Q: The target is a DUF2470 domain-containing protein from Prochlorococcaceae, possibly just one domain of it: MSADPLTAAVSERICKHMNDDHADAVLSYARHYGGIQQADQARMLAIHPDAMELEVDGATIRVPFDHTLGDSEDAHRTLVAMLRALPGPA

The starting binder is an antibody Fv: VH: QVQLVQSGAEVKKPGSSVKVSCKASGGTSSSSNDIWVRQAPGQGLEWMGRIRASNGKTNYAQKFQGRVTITADKSTTTAYMELSSLRSEDTAVYYCARRVRDNALQVTRDWGQGTLVTVSS VL: DIQMTQSPSTLSASVGDRVTITCRASQSIFFLLAWYQQKPGKAPKLLIYKADELESGVPSRFSGSGSGTEFTLTISSLQPDDFATYYCQQLYYHPYTFGQGTKLEIK

The two are predicted to dock like this:
Amino acid sequence: MSADPLTAAVSERICKHMNDDHADAVLSYARHYGGIQQADQARMLAIHPDAMELEVDGATIRVPFDHTLGDSEDAHRTLVAMLRALPGPA
Amino acid sequence: QVQLVQSGAEVKKPGSSVKVSCKASGGTSSSSNDIWVRQAPGQGLEWMGRIRASNGKTNYAQKFQGRVTITADKSTTTAYMELSSLRSEDTAVYYCARRVRDNALQVTRDWGQGTLVTVSS
Amino acid sequence: DIQMTQSPSTLSASVGDRVTITCRASQSIFFLLAWYQQKPGKAPKLLIYKADELESGVPSRFSGSGSGTEFTLTISSLQPDDFATYYCQQLYYHPYTFGQGTKLEIK
């Protein structure tokens, strides 16, 4: 399993995966970590070492990570950890 | 909580197509993913594809790419799976399934009753 | 595609036994794994999600563990109702493949 630097191409690949496979997680990130509890739609636009950019109901927001991402493997681990940390159903 | 009701059993000839419907009722169904899984007699479960109702985005297993079309009608809360160019190997029970909206995970909690499709010459 | 390999394919056990079923992924799926129970003629029933979280209404004798590429389903004290076929499924990346199944039979 190789780790790639977080280039624009790697960012696009990660965003495609998240939007294709984990769109509900992306919405939950916008609601919980982005603080937009009423969000209806969200997409991941980019992932940077310090934050992800989300499009939420037509507006762009930035959700910082709790550390600087080192590579693509760290990005995957971090996004999955953020998913696991979400509160259960209310 | 959510009830998924599928269309009835079908007998088809090789080379034809089948379209199975799956209507959801009860519970919360907005923004859900409709998932299709099949099971040949005596065999395991096989994931076929899904559609995200909110935007119509589909993903299909490579084995079915080009032969399967999954669609959804949000106004009737009904999803459809169409499989074309049927072969005897496509004889199976076809299930629709859905995850619960309140769970941020893509797990399959609610299952339809299954639709037997028999392909025989 | 991520291949999911279950073992054993068939397991014979007696009421009261502790049984363990293993599922291996061809690449890391982190914790994104579910376990299902299926009885003949019935749709699968969700038992475990997030690798180790018990679905509501599922008896506490069922438990799951693992992360990465190796996962287990454990039934601590087998009951008559538990004789069924069990499947794991990865939910990390499409296609969301299932394991081949483990048939749990009465000894």

Where do they meet?

A: On a mostly helical surface. Heavy-chain loops and light-chain CDR-L3 face the target's acidic D20, D21 and D24, while the light chain also covers the helix bearing H76, V80 and R84. Numbering runs sequentially along each chain, and residues given no antibody chain are the target's. All structures and binding effects here are computed, not measured.

Q: Briefly, how do light-chain Y to W at position 92 and H to S at position 94 change binding?

A: They boost predicted binding, making this mutant the incumbent, the design that further edits build on. In CDR-L3, tryptophan gives up tyrosine's hydrogen bond to H76 but extends the packing from H17 to H22, H76 and V80. Serine keeps the backbone hydrogen bond to D21. The broader ring plausibly helps, though neither edit is tested alone.

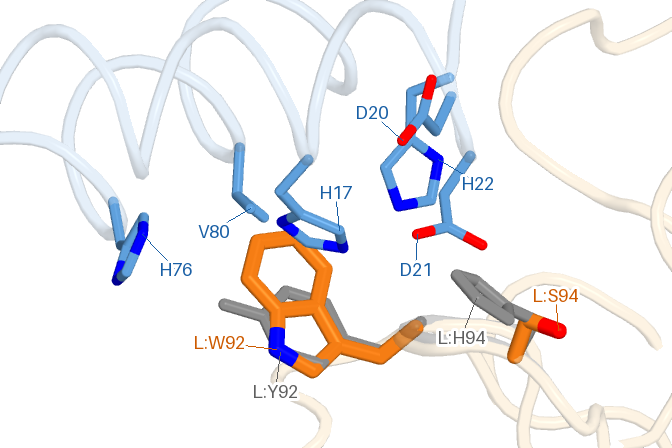
Light-chain Y to W at position 92 and H to S at position 94 near H17, D21, H22 and H76, with old side chains gray, new ones orange and target residues blue. Throughout, dashed lines are the polar contacts of just the one model drawn; the text goes by what most predictions agree on, which may be fewer bonds.

Q: Do heavy-chain R to K at position 52 and R to P at position 99, with light-chain L to F at position 32, reduce binding?

A: No, predicted binding holds, and the incumbent stays. Proline loses the salt bridge to D24, but lysine hydrogen-bonds to the backbone of N19 and D20, and phenylalanine reaches H22 and L83 as well as V80. Gains and losses may cancel.

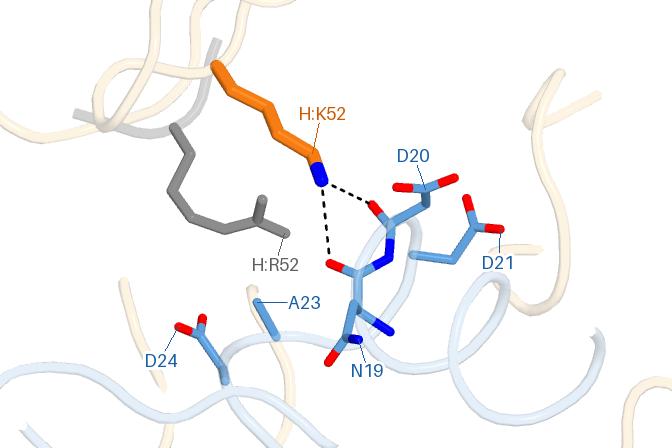
Heavy-chain R to K at position 52, beside N19, D20 and A23.

Q: Take heavy-chain N to H at position 103 and A to Y at position 104, with light-chain D to L at position 52 and L to M at position 91. Does that favour binding or disfavour it?

A: Disfavours it, in the prediction. Tyrosine adds packing against D24 and L86, but histidine drops a hydrogen bond to S28, and the new leucine cannot replace aspartate's salt bridge to R84. Extra bulk apparently fails to repay those polar contacts.

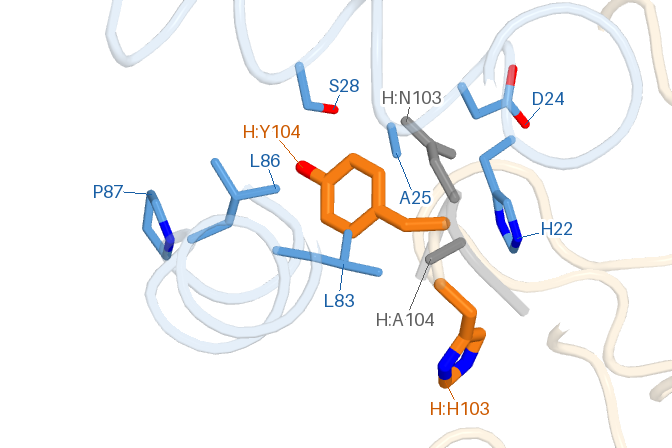
Heavy-chain A to Y at position 104 and N to H at position 103, with D24, S28, L83 and L86.

Q: Explain what heavy-chain Q to D at position 106 does alongside light-chain L to Y at position 32, D to W at position 52 and Y to N at position 96.

A: Together they severely impair modelled binding. The mutant cannot be placed reliably, so its contacts are unknown. The old residues supply packing on V80, the R84 salt bridge and hydrogen bonds to D21, but no single loss can be blamed.

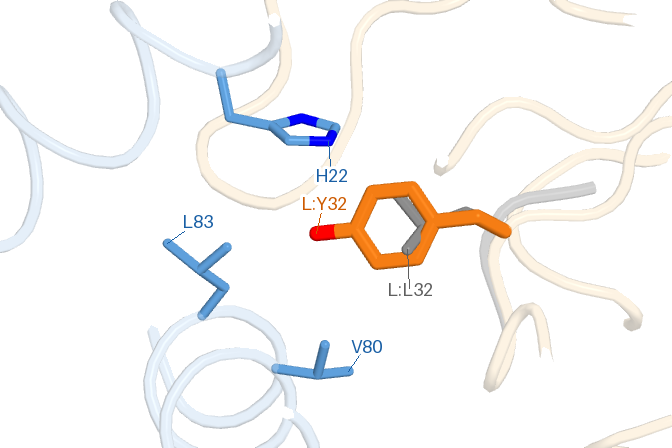
Light-chain L to Y at position 32, with H22, V80 and L83.

Q: True or false: against the incumbent, light-chain F to L at position 31 and Y to Q at position 96 change binding very little.

A: False; predicted binding deteriorates sharply. Leucine still rests against V80 and R84, whereas glutamine loses tyrosine's hydrogen bonds to D21 and finds no lasting contact. That makes light-chain position 96 the likelier cause.

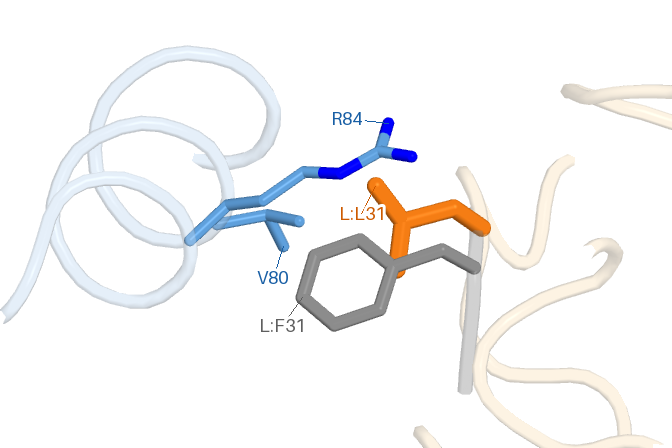
Light-chain F to L at position 31, beside V80 and R84.

Q: How does binding change with heavy-chain N to Y at position 33 and N to L at position 59, plus light-chain F to L at position 31 and L to N at position 32?

A: It is predicted to erode badly. The new heavy-chain residues engage D21 and D20, but the antibody shifts and loses its salt bridge to D24. Both light-chain positions leave V80, and asparagine's hydrogen bond to H76 may be poor compensation for that hydrophobic cover.

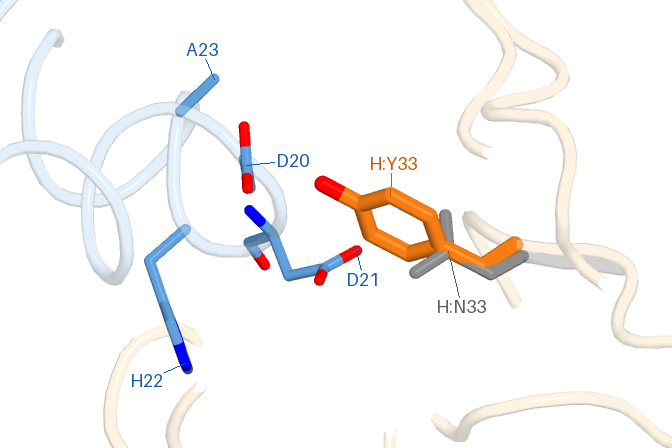
Heavy-chain N to Y at position 33 near D20 and D21, with the old binder laid onto the new pose.

Q: Does heavy-chain S to Y at position 54, with light-chain F to Y at position 30 and Y to S at position 93, reduce binding?

A: No, it increases predicted binding, and this mutant becomes the incumbent. In CDR-L1, light-chain Y30 keeps the ring against H76, R77 and V80 and adds a hydrogen bond to E73, a plausible benefit of its hydroxyl. Heavy-chain Y54 only grazes A23 and D24, while light-chain S93 surrenders most of the contact with H17.

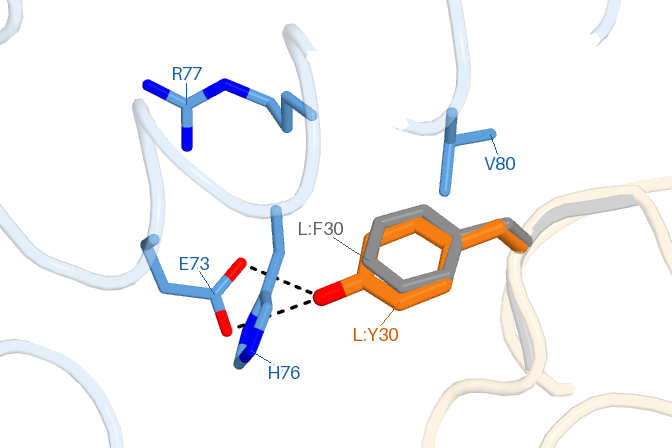
Light-chain F to Y at position 30, with E73, H76, R77 and V80.

Q: Do heavy-chain A to V at position 53 and L to G at position 105, with light-chain S to K at position 93, favour binding or disfavour it?

A: Neither, the predictions suggest, so the incumbent remains. Glycine loses leucine's packing on L83, and the other two positions make little or no contact either way. Bonds to D24 and D21 also disappear elsewhere; the contacts do not explain why this costs so little.

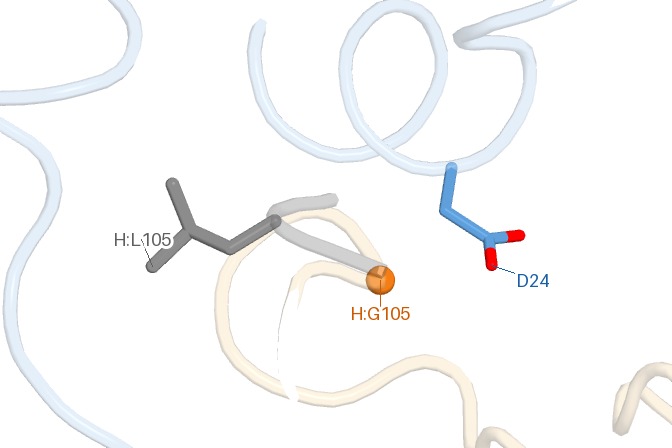
Heavy-chain L to G at position 105 near D24, with the old binder laid onto the new pose.

Q: What happens to binding with heavy-chain N to T at position 33 and R to K at position 99, plus light-chain F to V at position 31 and Y to F at position 96?

A: Computed binding is enhanced, giving a new incumbent. Lysine preserves the D24 salt bridge, and heavy-chain Y54 gains a hydrogen bond to D24 as threonine relinquishes one. Valine touches only R84, with light-chain L32 now covering V80. Phenylalanine lies against D21 without tyrosine's hydrogen bonds, suggesting that the ring is what the earlier glutamine lacks. The credit cannot be divided among these edits.

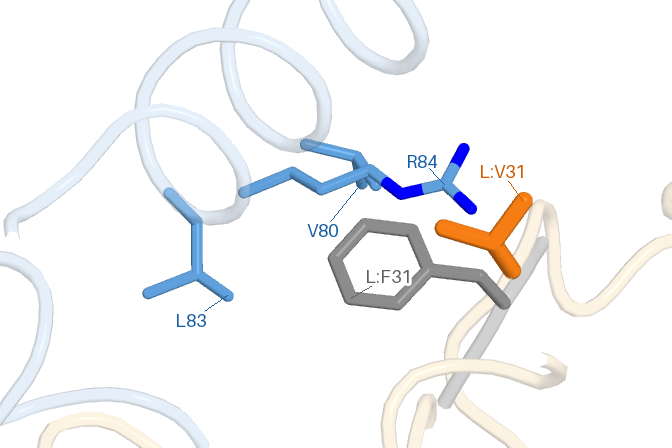
Light-chain F to V at position 31, with V80, L83 and R84.

Q: True or false: little changes with heavy-chain R to Y at position 52 and light-chain Y to W at position 49, S to Q at position 93 and S to P at position 94.

A: False; modelled binding deteriorates greatly. The new tyrosine trades arginine's hydrogen bond to the D20 backbone for bonds to D21, A23 and D24. Proline, lacking both a backbone NH and a hydroxyl, loses serine's hydrogen bonds to D21. Heavy-chain R101 also leaves L27 and D40. These losses seem to outweigh the gains.

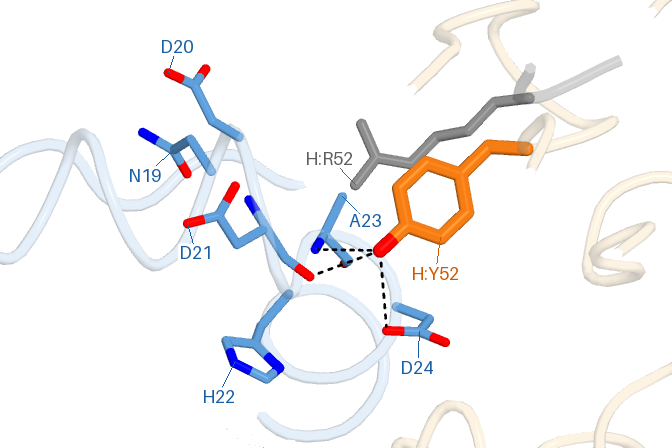
Heavy-chain R to Y at position 52, with D20, D21, A23 and D24.

Q: What about heavy-chain R to K at position 50, Y to R at position 54 and N to R at position 59, with light-chain Y to D at position 30?

A: They strongly erode predicted binding. Heavy-chain R59 gains salt bridges to D20 and D21, but the other heavy-chain edits lose hydrogen bonds to D20 and D24. Aspartate retains only V80 among tyrosine's partners and may be repelled by nearby E73.

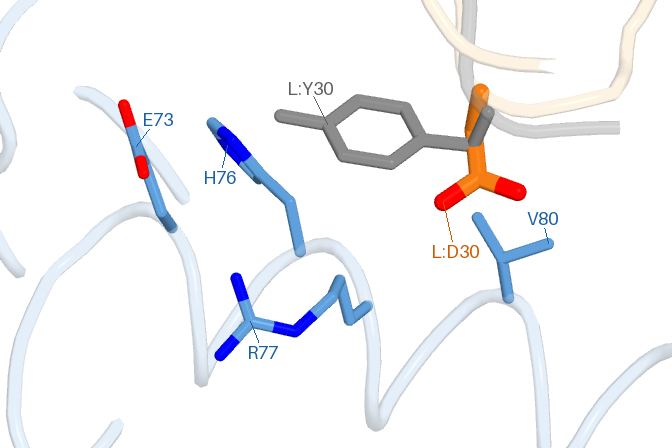
Light-chain Y to D at position 30, with E73, H76, R77 and V80.

Q: Is binding reduced by heavy-chain D to N at position 102 and L to A at position 105, with light-chain S to K at position 93?

A: No, it is expected to hold, and the incumbent stands. CDR-H3 loses a salt bridge to R31 and its packing on L83, so both look dispensable. Lysine, like serine, merely brushes H17 and D21.

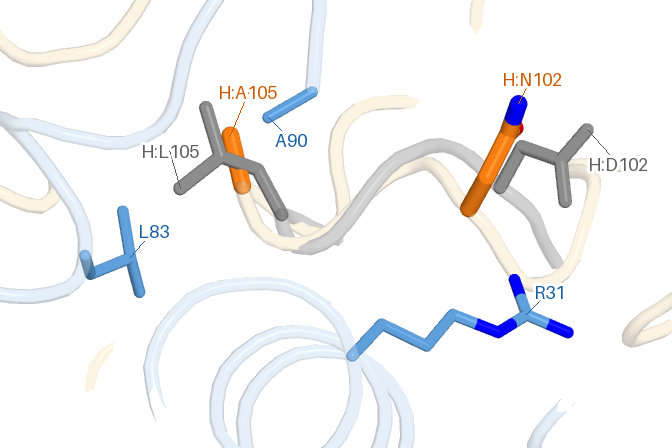
Heavy-chain D to N at position 102 and L to A at position 105, near R31 and L83.

Q: Is binding favoured or disfavoured by heavy-chain S to F at position 29, T to A at position 108 and R to P at position 109, with light-chain E to T at position 53?

A: Neither, it seems from the predictions, and the incumbent is kept. Only the arginine reaches the target, skimming P89, and none of the replacements makes a lasting contact. There is probably little here to gain or lose.

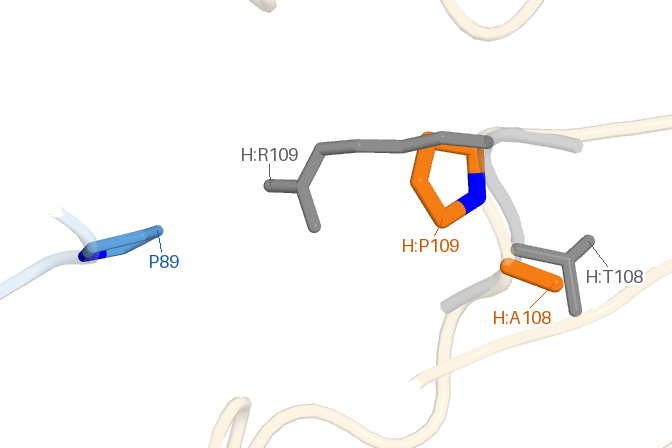
Heavy-chain R to P at position 109 and T to A at position 108, with P89.

Q: Explain the effect of heavy-chain R to L at position 52 with light-chain Y to F at position 49, K to R at position 50 and W to L at position 92.

A: They greatly impair predicted binding. Light-chain L92 keeps the backbone hydrogen bonds but, being smaller, no longer reaches H76 or V80. Heavy-chain L52 loses the bond to D20, and light-chain R50 puts positive charge close to R84. Any of these could contribute.

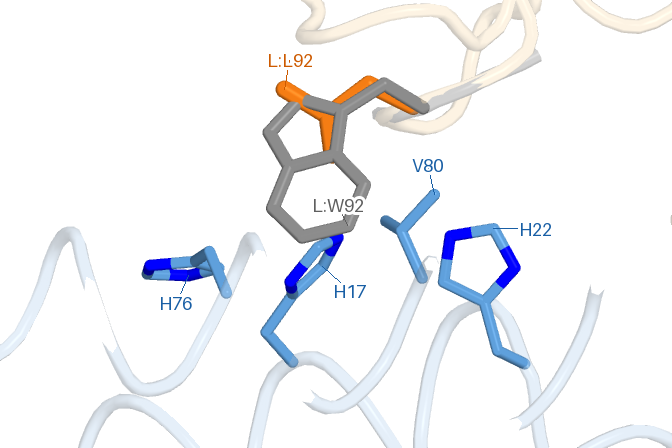
Light-chain W to L at position 92, with H17, H22, H76 and V80.

Q: True or false: light-chain Y to L at position 30, K to R at position 50 and S to L at position 94 hardly alter binding.

A: False; computed binding deteriorates steeply. Light-chain L30 loses the hydrogen bonds to E73 and H76 and the packing on R77. Arginine drops lysine's bond to the R84 backbone, and light-chain L94 keeps the backbone bond to D21 but not serine's side-chain bond. Packing alone appears insufficient.

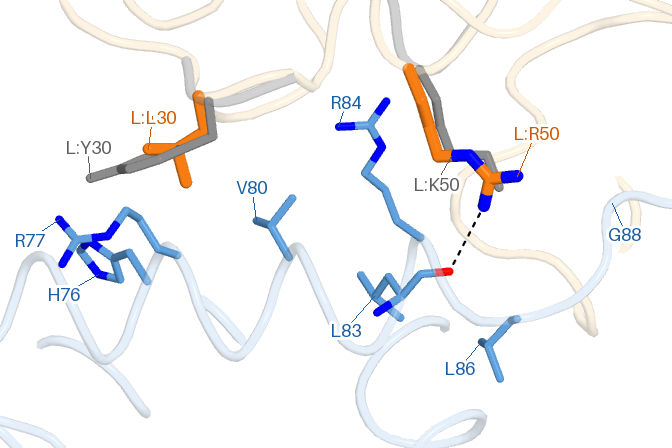
Light-chain Y to L at position 30 and K to R at position 50, with H76, R77, V80 and R84.

Q: How do heavy-chain R to N at position 52 and R to Y at position 101, with light-chain Y to F at position 30, change binding?

A: They erode it heavily, by prediction. Asparagine loses the D20 backbone bond, and the new tyrosine exchanges L27 and D40 for D24 and S28. Phenylalanine preserves the packing but cannot hydrogen-bond to E73 or H76, again suggesting a role for the hydroxyl without isolating it.

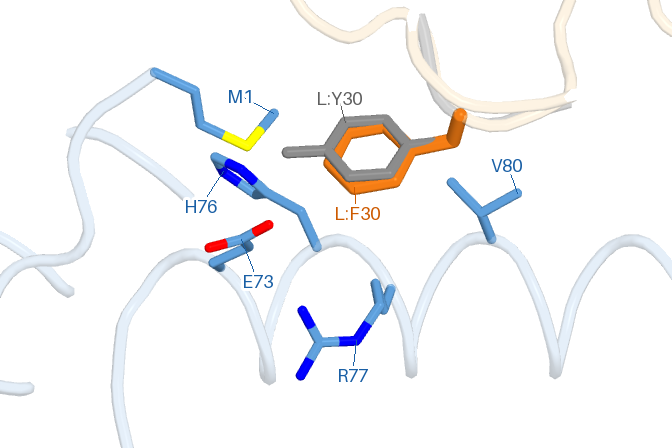
Light-chain Y to F at position 30, with E73, H76, R77 and V80.

Q: Which design comes out best?

A: The incumbent carrying heavy-chain T33, Y54 and K99 and light-chain Y30, V31, W92, S93, S94 and F96, predicted to bind far better than the start: VH: QVQLVQSGAEVKKPGSSVKVSCKASGGTSSSSTDIWVRQAPGQGLEWMGRIRAYNGKTNYAQKFQGRVTITADKSTTTAYMELSSLRSEDTAVYYCARKVRDNALQVTRDWGQGTLVTVSS VL: DIQMTQSPSTLSASVGDRVTITCRASQSIYVLLAWYQQKPGKAPKLLIYKADELESGVPSRFSGSGSGTEFTLTISSLQPDDFATYYCQQLWSSPFTFGQGTKLEIK

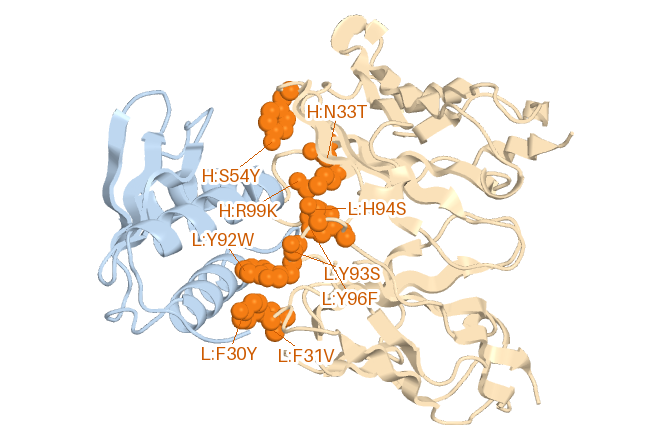
The final complex, with the target pale blue, the binder pale orange and side chains that differ from the start as orange spheres.

Q: What does this target want from a binder?

A: Since the edits come in groups, each preference is an inference. The predictions favour light-chain aromatics: W92 spanning H17, H76 and V80, Y30 lying along the helix and bonding to E73, and a ring at position 96 against D21. They also favour small, polar light-chain S94 at D21, and light-chain K50 and D52 at R84. On the heavy chain, they favour a long basic side chain at position 52 for the D20 backbone, with Y54 and K99 meeting D24, though that salt bridge can be spared.

Heavy-chain positions 102 and 105 and light-chain position 93 look tolerant. The predictions argue against removing those three light-chain rings, putting uncharged residues at position 52 of either chain, or trading existing hydrogen bonds for bulk or extra positive charge.